# Substitutions in a nanobody modelled against a SprT family metalloprotease

Target, a SprT family zinc-dependent metalloprotease from Puniceicoccales (possibly one domain of the protein): MSKKKDNSLKLAEVETSGGAILVPYEVRRSKRSRYIRLTIGQNNHALLSVPWRCPLPEAMKFLRTQGDWIEKNLKQNPTRSSLFAYLEKHPRLFGLGKSFRLSMSFTTVRPFFVYSTDSGEIEMRIRADEDSDVEIKSLIRSFAAEVIEKRTMELAEKHGLEVARVTTRDQSSRWGSCSSNKTISLNWRLVLLRPDLQDHIIYHELAHLTEMNHSKDFWALLAFYDPKTTQHNSLLNPAASRLMPLGR

Starting nanobody (VHH), numbered sequentially rather than by an antibody scheme: QVQLVESGGGLVQAGGSLRLSCAASGFTDSIIVAYWYRQAPGKEREWVAAILTGGGFTRYADSVKGRFTISRDNAKNTVYLQMNSLKPEDTAVYYCNVLAYGSSDTTKDYWGQGTQVTVSA

Binding was never measured, and every structure and effect described here was predicted by computation.

## CDR1 and CDR3 residues at the margin

Step 1 introduced I31Y+G102P into the starting nanobody, and the predicted effect was negative. Neither I31 in CDR1 nor G102 in CDR3 had made a steady contact with the target, yet the variant could not be placed on it with confidence. Proline restricts a backbone that glycine leaves flexible, so a change in loop shape was a possible cause, although the pair did not separate the two substitutions. The starting sequence remained the working design.

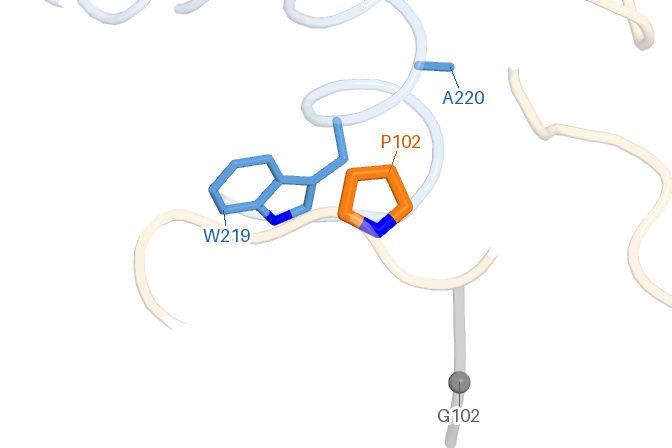
G102P near target W219 and A220, with the variant laid onto the earlier pose; the old side chain is gray, the new one orange and the target residues blue. These views use one predicted model apiece and draw its polar contacts as dashes; some don't hold up in repeat predictions, and the text doesn't count them.

In step 2, the CDR3 pair L99I+D105G had a positive predicted effect and was carried forward. Binder L99 had grazed target W219, A223 and T230, and isoleucine kept only the light contacts with A223 and T230. Binder D105 had no steady partner, whereas glycine came just within reach of target W219. Removing a charge and freeing the backbone may have helped the loop settle, but these faint contacts explained little, and neither substitution could be credited alone.

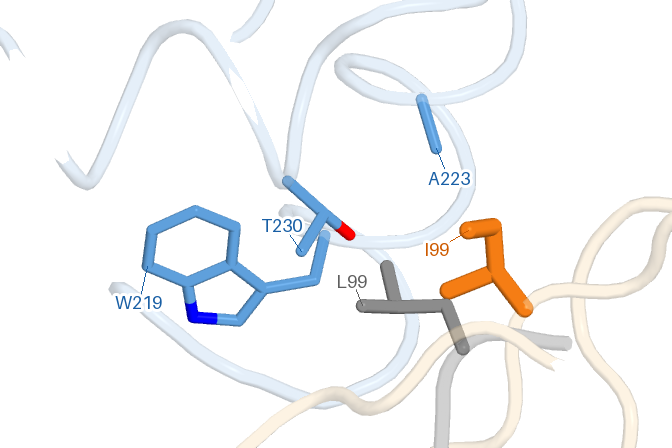
L99I beside target W219, A223 and T230.

Step 3 applied I31Y+G102P to the new working design, with a strongly negative predicted effect. As before, two binder positions without steady target contacts were changed and the model found no reliable pose. The altered CDR3 had evidently not made the pair acceptable, and both substitutions were dropped.

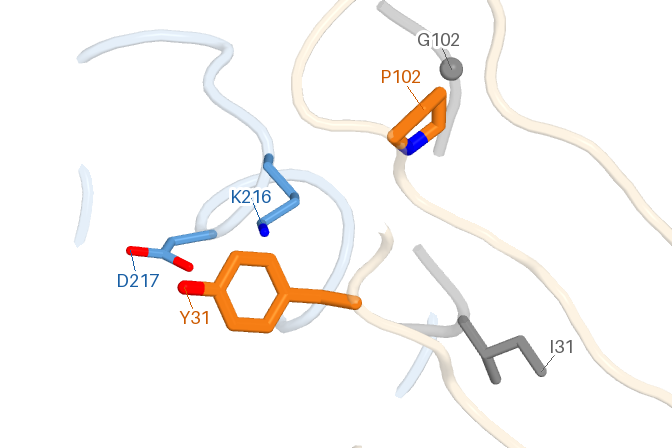
I31Y+G102P, laid onto the earlier design's pose, with target K216 and D217.

## CDR2 and CDR3 at the target's aromatic side chains

The predicted effect of F57L+T107E in step 4 was strongly negative. Binder F57 in CDR2 had rested against target F224, and binder T107 in CDR3 against target W219, both on the same helix. The variant had no dependable pose from which to read new contacts. Glutamate is longer than threonine and charged, and may have been costly to accommodate beside a tryptophan ring. The working design was unchanged.

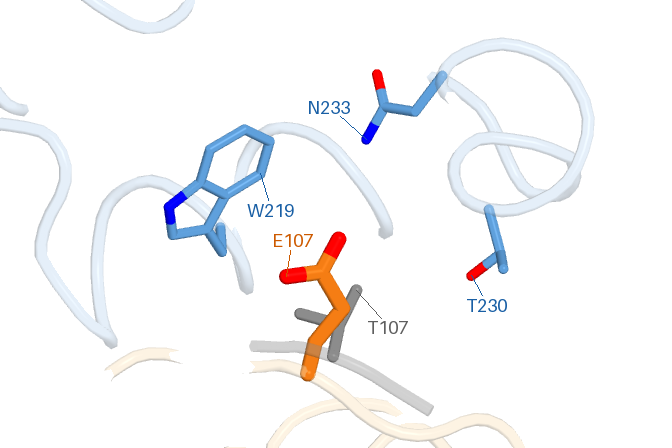
T107E with target W219, T230 and N233.

Step 5 made F57L alone, and its large positive predicted effect made this variant the working design. Leucine preserved the hydrophobic contact with target F224, while binder T107 gained a hydrogen bond to target T230. The smaller side chain may have fitted the phenylalanine ring better and let the nanobody seat differently. The result also pointed to T107E as the likely problem in step 4, since glutamate would have replaced the short hydroxyl-bearing side chain that now engaged target T230.

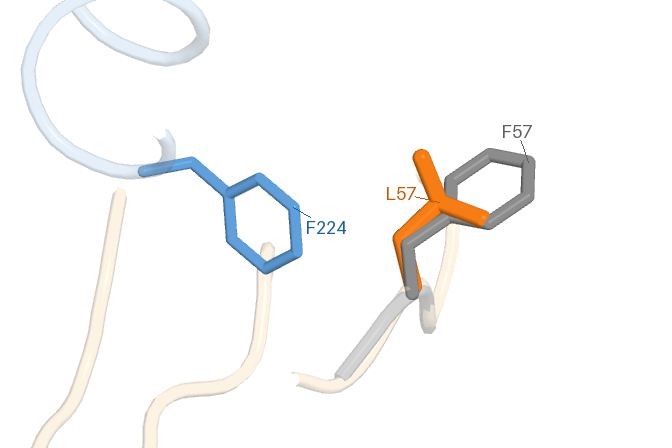
F57L against target F224.

For Y101V in step 6, the predicted effect was negative. The CDR3 tyrosine had spread across target S215, K216 and W219, where a loop runs into the helix. Valine retained only the contact with K216. A broad ring can cover both the aliphatic stem of a lysine and a neighbouring tryptophan, and valine was probably too short to do so. Binder Y101 was retained.

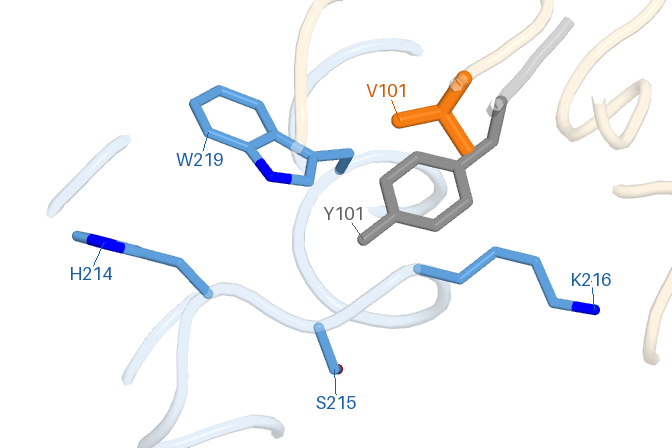
Y101V with target H214, S215, K216 and W219.

## CDR1 along the target helix

Step 7, V33L, gave a strongly negative predicted effect. Binder V33 had been nestled against target A220, A223 and F224, and with leucine the complex could no longer be modelled confidently. Alanines let a partner come close to the helix backbone, which suggested a tight space suited to a short, branched side chain. Leucine offered similar chemistry but presumably reached too far, and it was not kept.

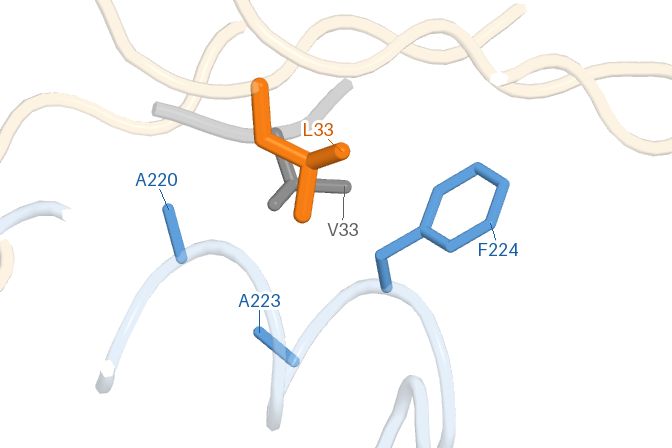
V33L facing target A220, A223 and F224.

With I32P in step 8, the predicted effect was again large and negative. Binder I32 had lain across target K216, W219 and A220, whereas proline merely brushed A220. In CDR3, Y101 lost its contact with target S215 and T107 its contact with target W219. A new salt bridge from binder D29 to target K216 and a contact between binder L52 and target L221 did not compensate. The loss of hydrophobic coverage, perhaps compounded by a constrained CDR1 backbone, was the likely cause, and isoleucine stayed.

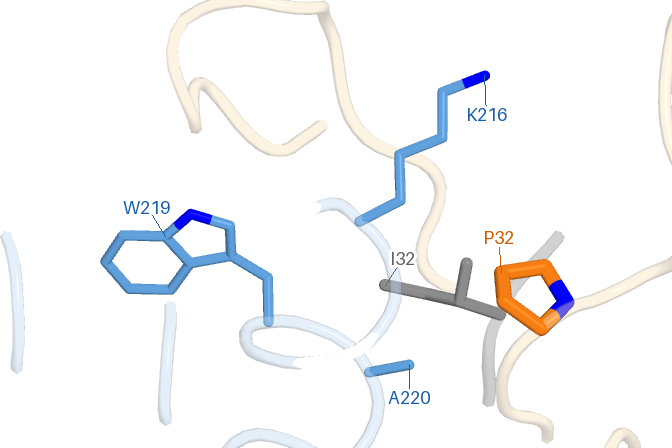
I32P with target K216, W219 and A220.

Step 9 introduced V33W, whose predicted effect was strongly negative. Valine's close fit against target A220, A223 and F224 gave way to a model without a credible binding pose. Together with V33L, this suggested that binder position 33 had little room for anything larger, whether aliphatic or aromatic. The working design kept valine.

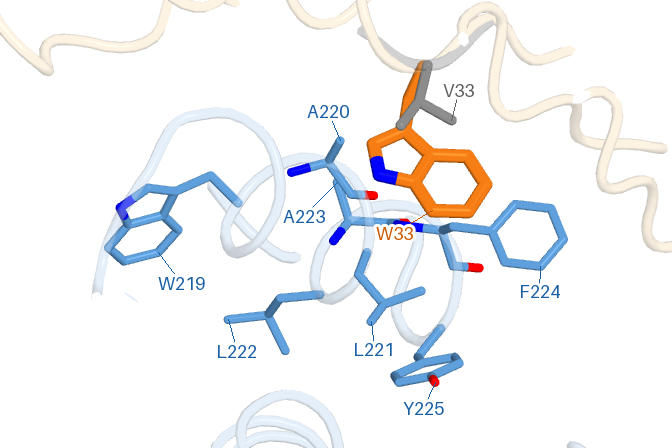
V33W, laid onto the earlier design's pose, with target W219, A220, L221, L222, A223, F224 and Y225.

A negative predicted effect followed S30E+I32V in step 10. Binder S30 had by then only a glancing contact with target K216, while glutamate lay along that lysine and formed a salt bridge with it. Valine at binder position 32 still met target K216 and A220 but no longer reached W219. Elsewhere, binder L52 gained target L221, and binder T107 lost its hydrogen bond to target T230. The lost contacts may have outweighed the charge pair, although neither substitution was tested alone. Both were discarded.

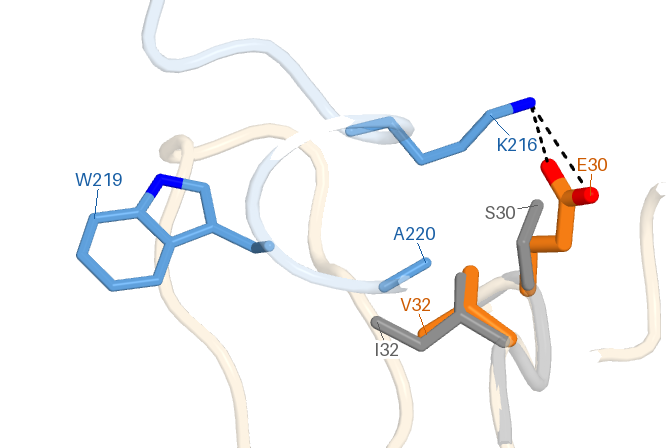
S30E+I32V with target K216, W219 and A220.

In step 11, the predicted effect of S30A was essentially neutral. Alanine skimmed target K216 much as serine had, and binder L52 picked up a contact with target L221. The serine hydroxyl had formed a hydrogen bond to K216 in the starting design, but appeared to contribute little at this stage. With no clear gain, the working design kept S30.

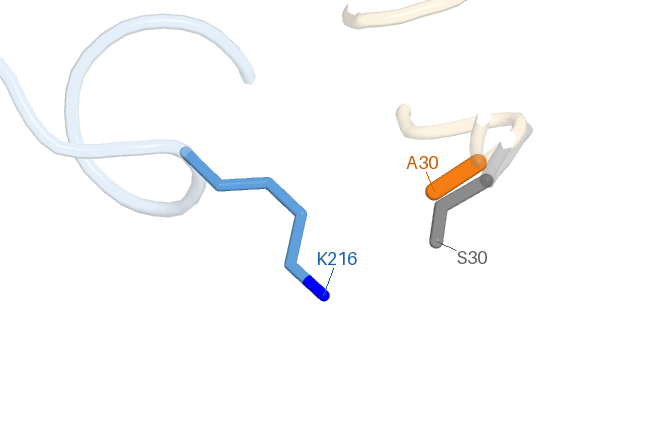
S30A beside target K216.

Step 12 combined S30T+I32Q, and the predicted effect was strongly negative. The light contact of binder S30 with target K216 and the packing of binder I32 against target K216, W219 and A220 were replaced by an uncertain pose. Glutamine would have put a polar amide on a largely nonpolar patch. Given the tolerance of alanine at position 30, I32Q was the likelier cause, but a contribution from threonine could not be excluded. Neither was carried forward.

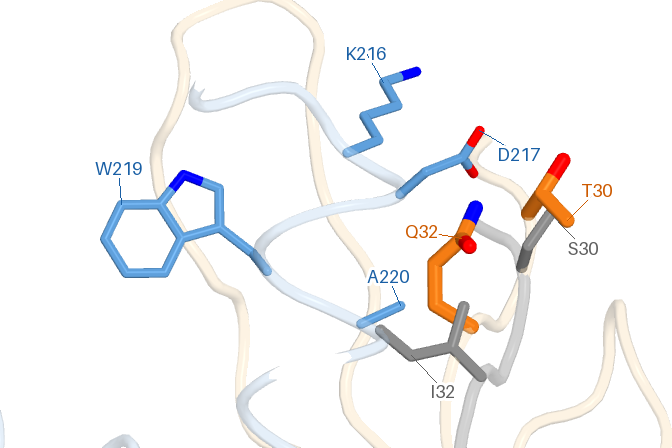
S30T+I32Q with target K216, D217, W219 and A220.

## The two ends of the target helix

Y35F in step 13 had a positive predicted effect and entered the working design. Binder Y35, at the end of CDR1, had hydrogen-bonded to the backbone of target A223 and leaned on P227 in the loop beyond the helix. Phenylalanine kept the proline contact and gave up the hydrogen bond. Contacts between binder framework residue W47 and target P227, and between binder Y101 and target S215, were also lost, so the contacts did not account for the gain. One possibility was that the hydroxyl had cost more to bury than its hydrogen bond returned.

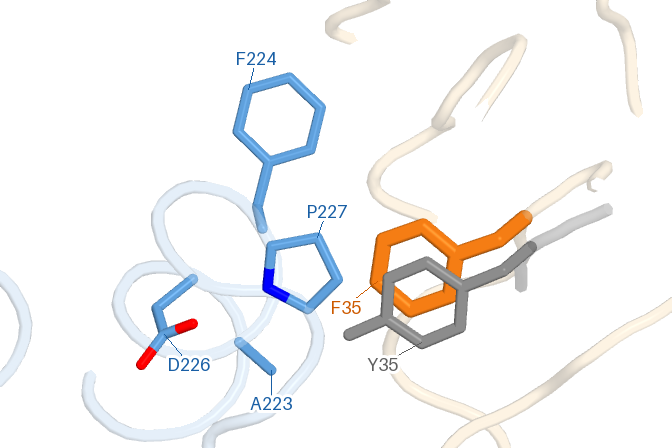
Y35F with target A223, F224, D226 and P227.

Step 14 lengthened a CDR3 side chain with D109E, and the predicted effect was negative. The aspartate, which had simply rested against target T230 at the start, formed a hydrogen bond with it in the working design. Glutamate made only marginal contact. Because the charge was unchanged, the extra methylene had probably moved the carboxylate out of bonding position. Binder D109 was kept.

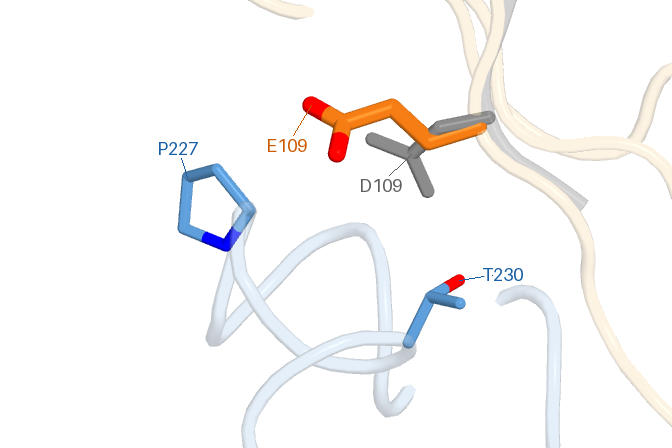
D109E with target P227 and T230.

For S30E+I31Y in step 15, the predicted effect was negative, and the pair was not adopted. Glutamate again replaced serine's faint contact with packing and a salt bridge to target K216, while tyrosine at binder position 31, like isoleucine, found no steady partner. The contacts did not explain the decline, and it could not be assigned to either substitution. A pose did survive with Y31, which hinted that G102P had been the more disruptive change in steps 1 and 3, although the backgrounds differed.

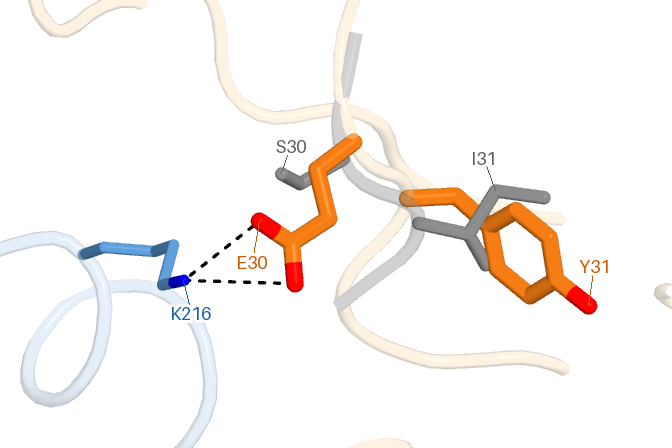
S30E+I31Y near target K216.

## The interface as a whole

The best design was the one reached in step 13, carrying Y35F+F57L+L99I+D105G. It was predicted to be far better than the starting nanobody, and its interface was modelled with moderate confidence.

Final nanobody sequence: QVQLVESGGGLVQAGGSLRLSCAASGFTDSIIVAFWYRQAPGKEREWVAAILTGGGLTRYADSVKGRFTISRDNAKNTVYLQMNSLKPEDTAVYYCNVIAYGSSGTTKDYWGQGTQVTVSA

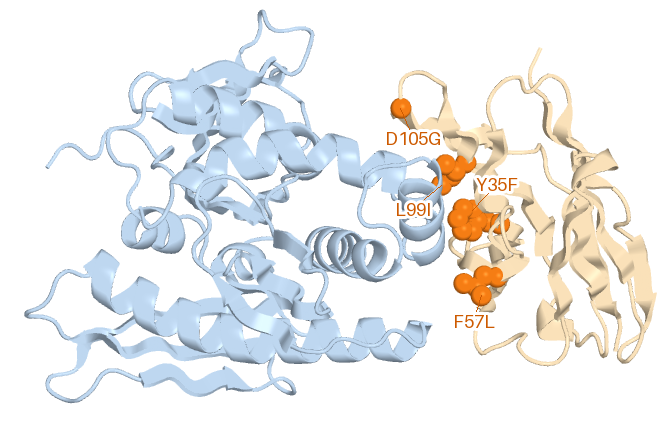
The whole final complex, with the target pale blue, the binder pale orange and the side chains that differ from the start as orange spheres.

The predictions favored close, mostly hydrophobic coverage of the target helix from K216 to F224. At one end, binder I32 spanned target K216, W219 and A220, and the ring of binder Y101 covered K216 and W219. In the middle, binder V33 supplied a compact side chain against target A220, A223 and F224. Binder A50, L52 and L57 also met target F224, with leucine preferred to phenylalanine at position 57. Binder R59 contacted target H159 and F224 and hydrogen-bonded to the F224 backbone, despite lying near the like charge of target K158; it was never varied, nor were A50 and L52. Beyond the helix, the models preferred phenylalanine at binder position 35 against target P227, and the short polar side chains of binder T107 and D109 hydrogen-bonded to target T230.

The predictions disfavored enlarging binder position 33, shrinking position 101, placing proline at 32 and lengthening the acid at 109. On the weaker evidence of paired substitutions, they also argued against a shorter or polar residue at 32, proline at 102 and glutamate at 107. No variant that added a salt bridge to target K216 improved on the working design, so the predictions favored preserving the close fit along the helix over adding charge at its edge.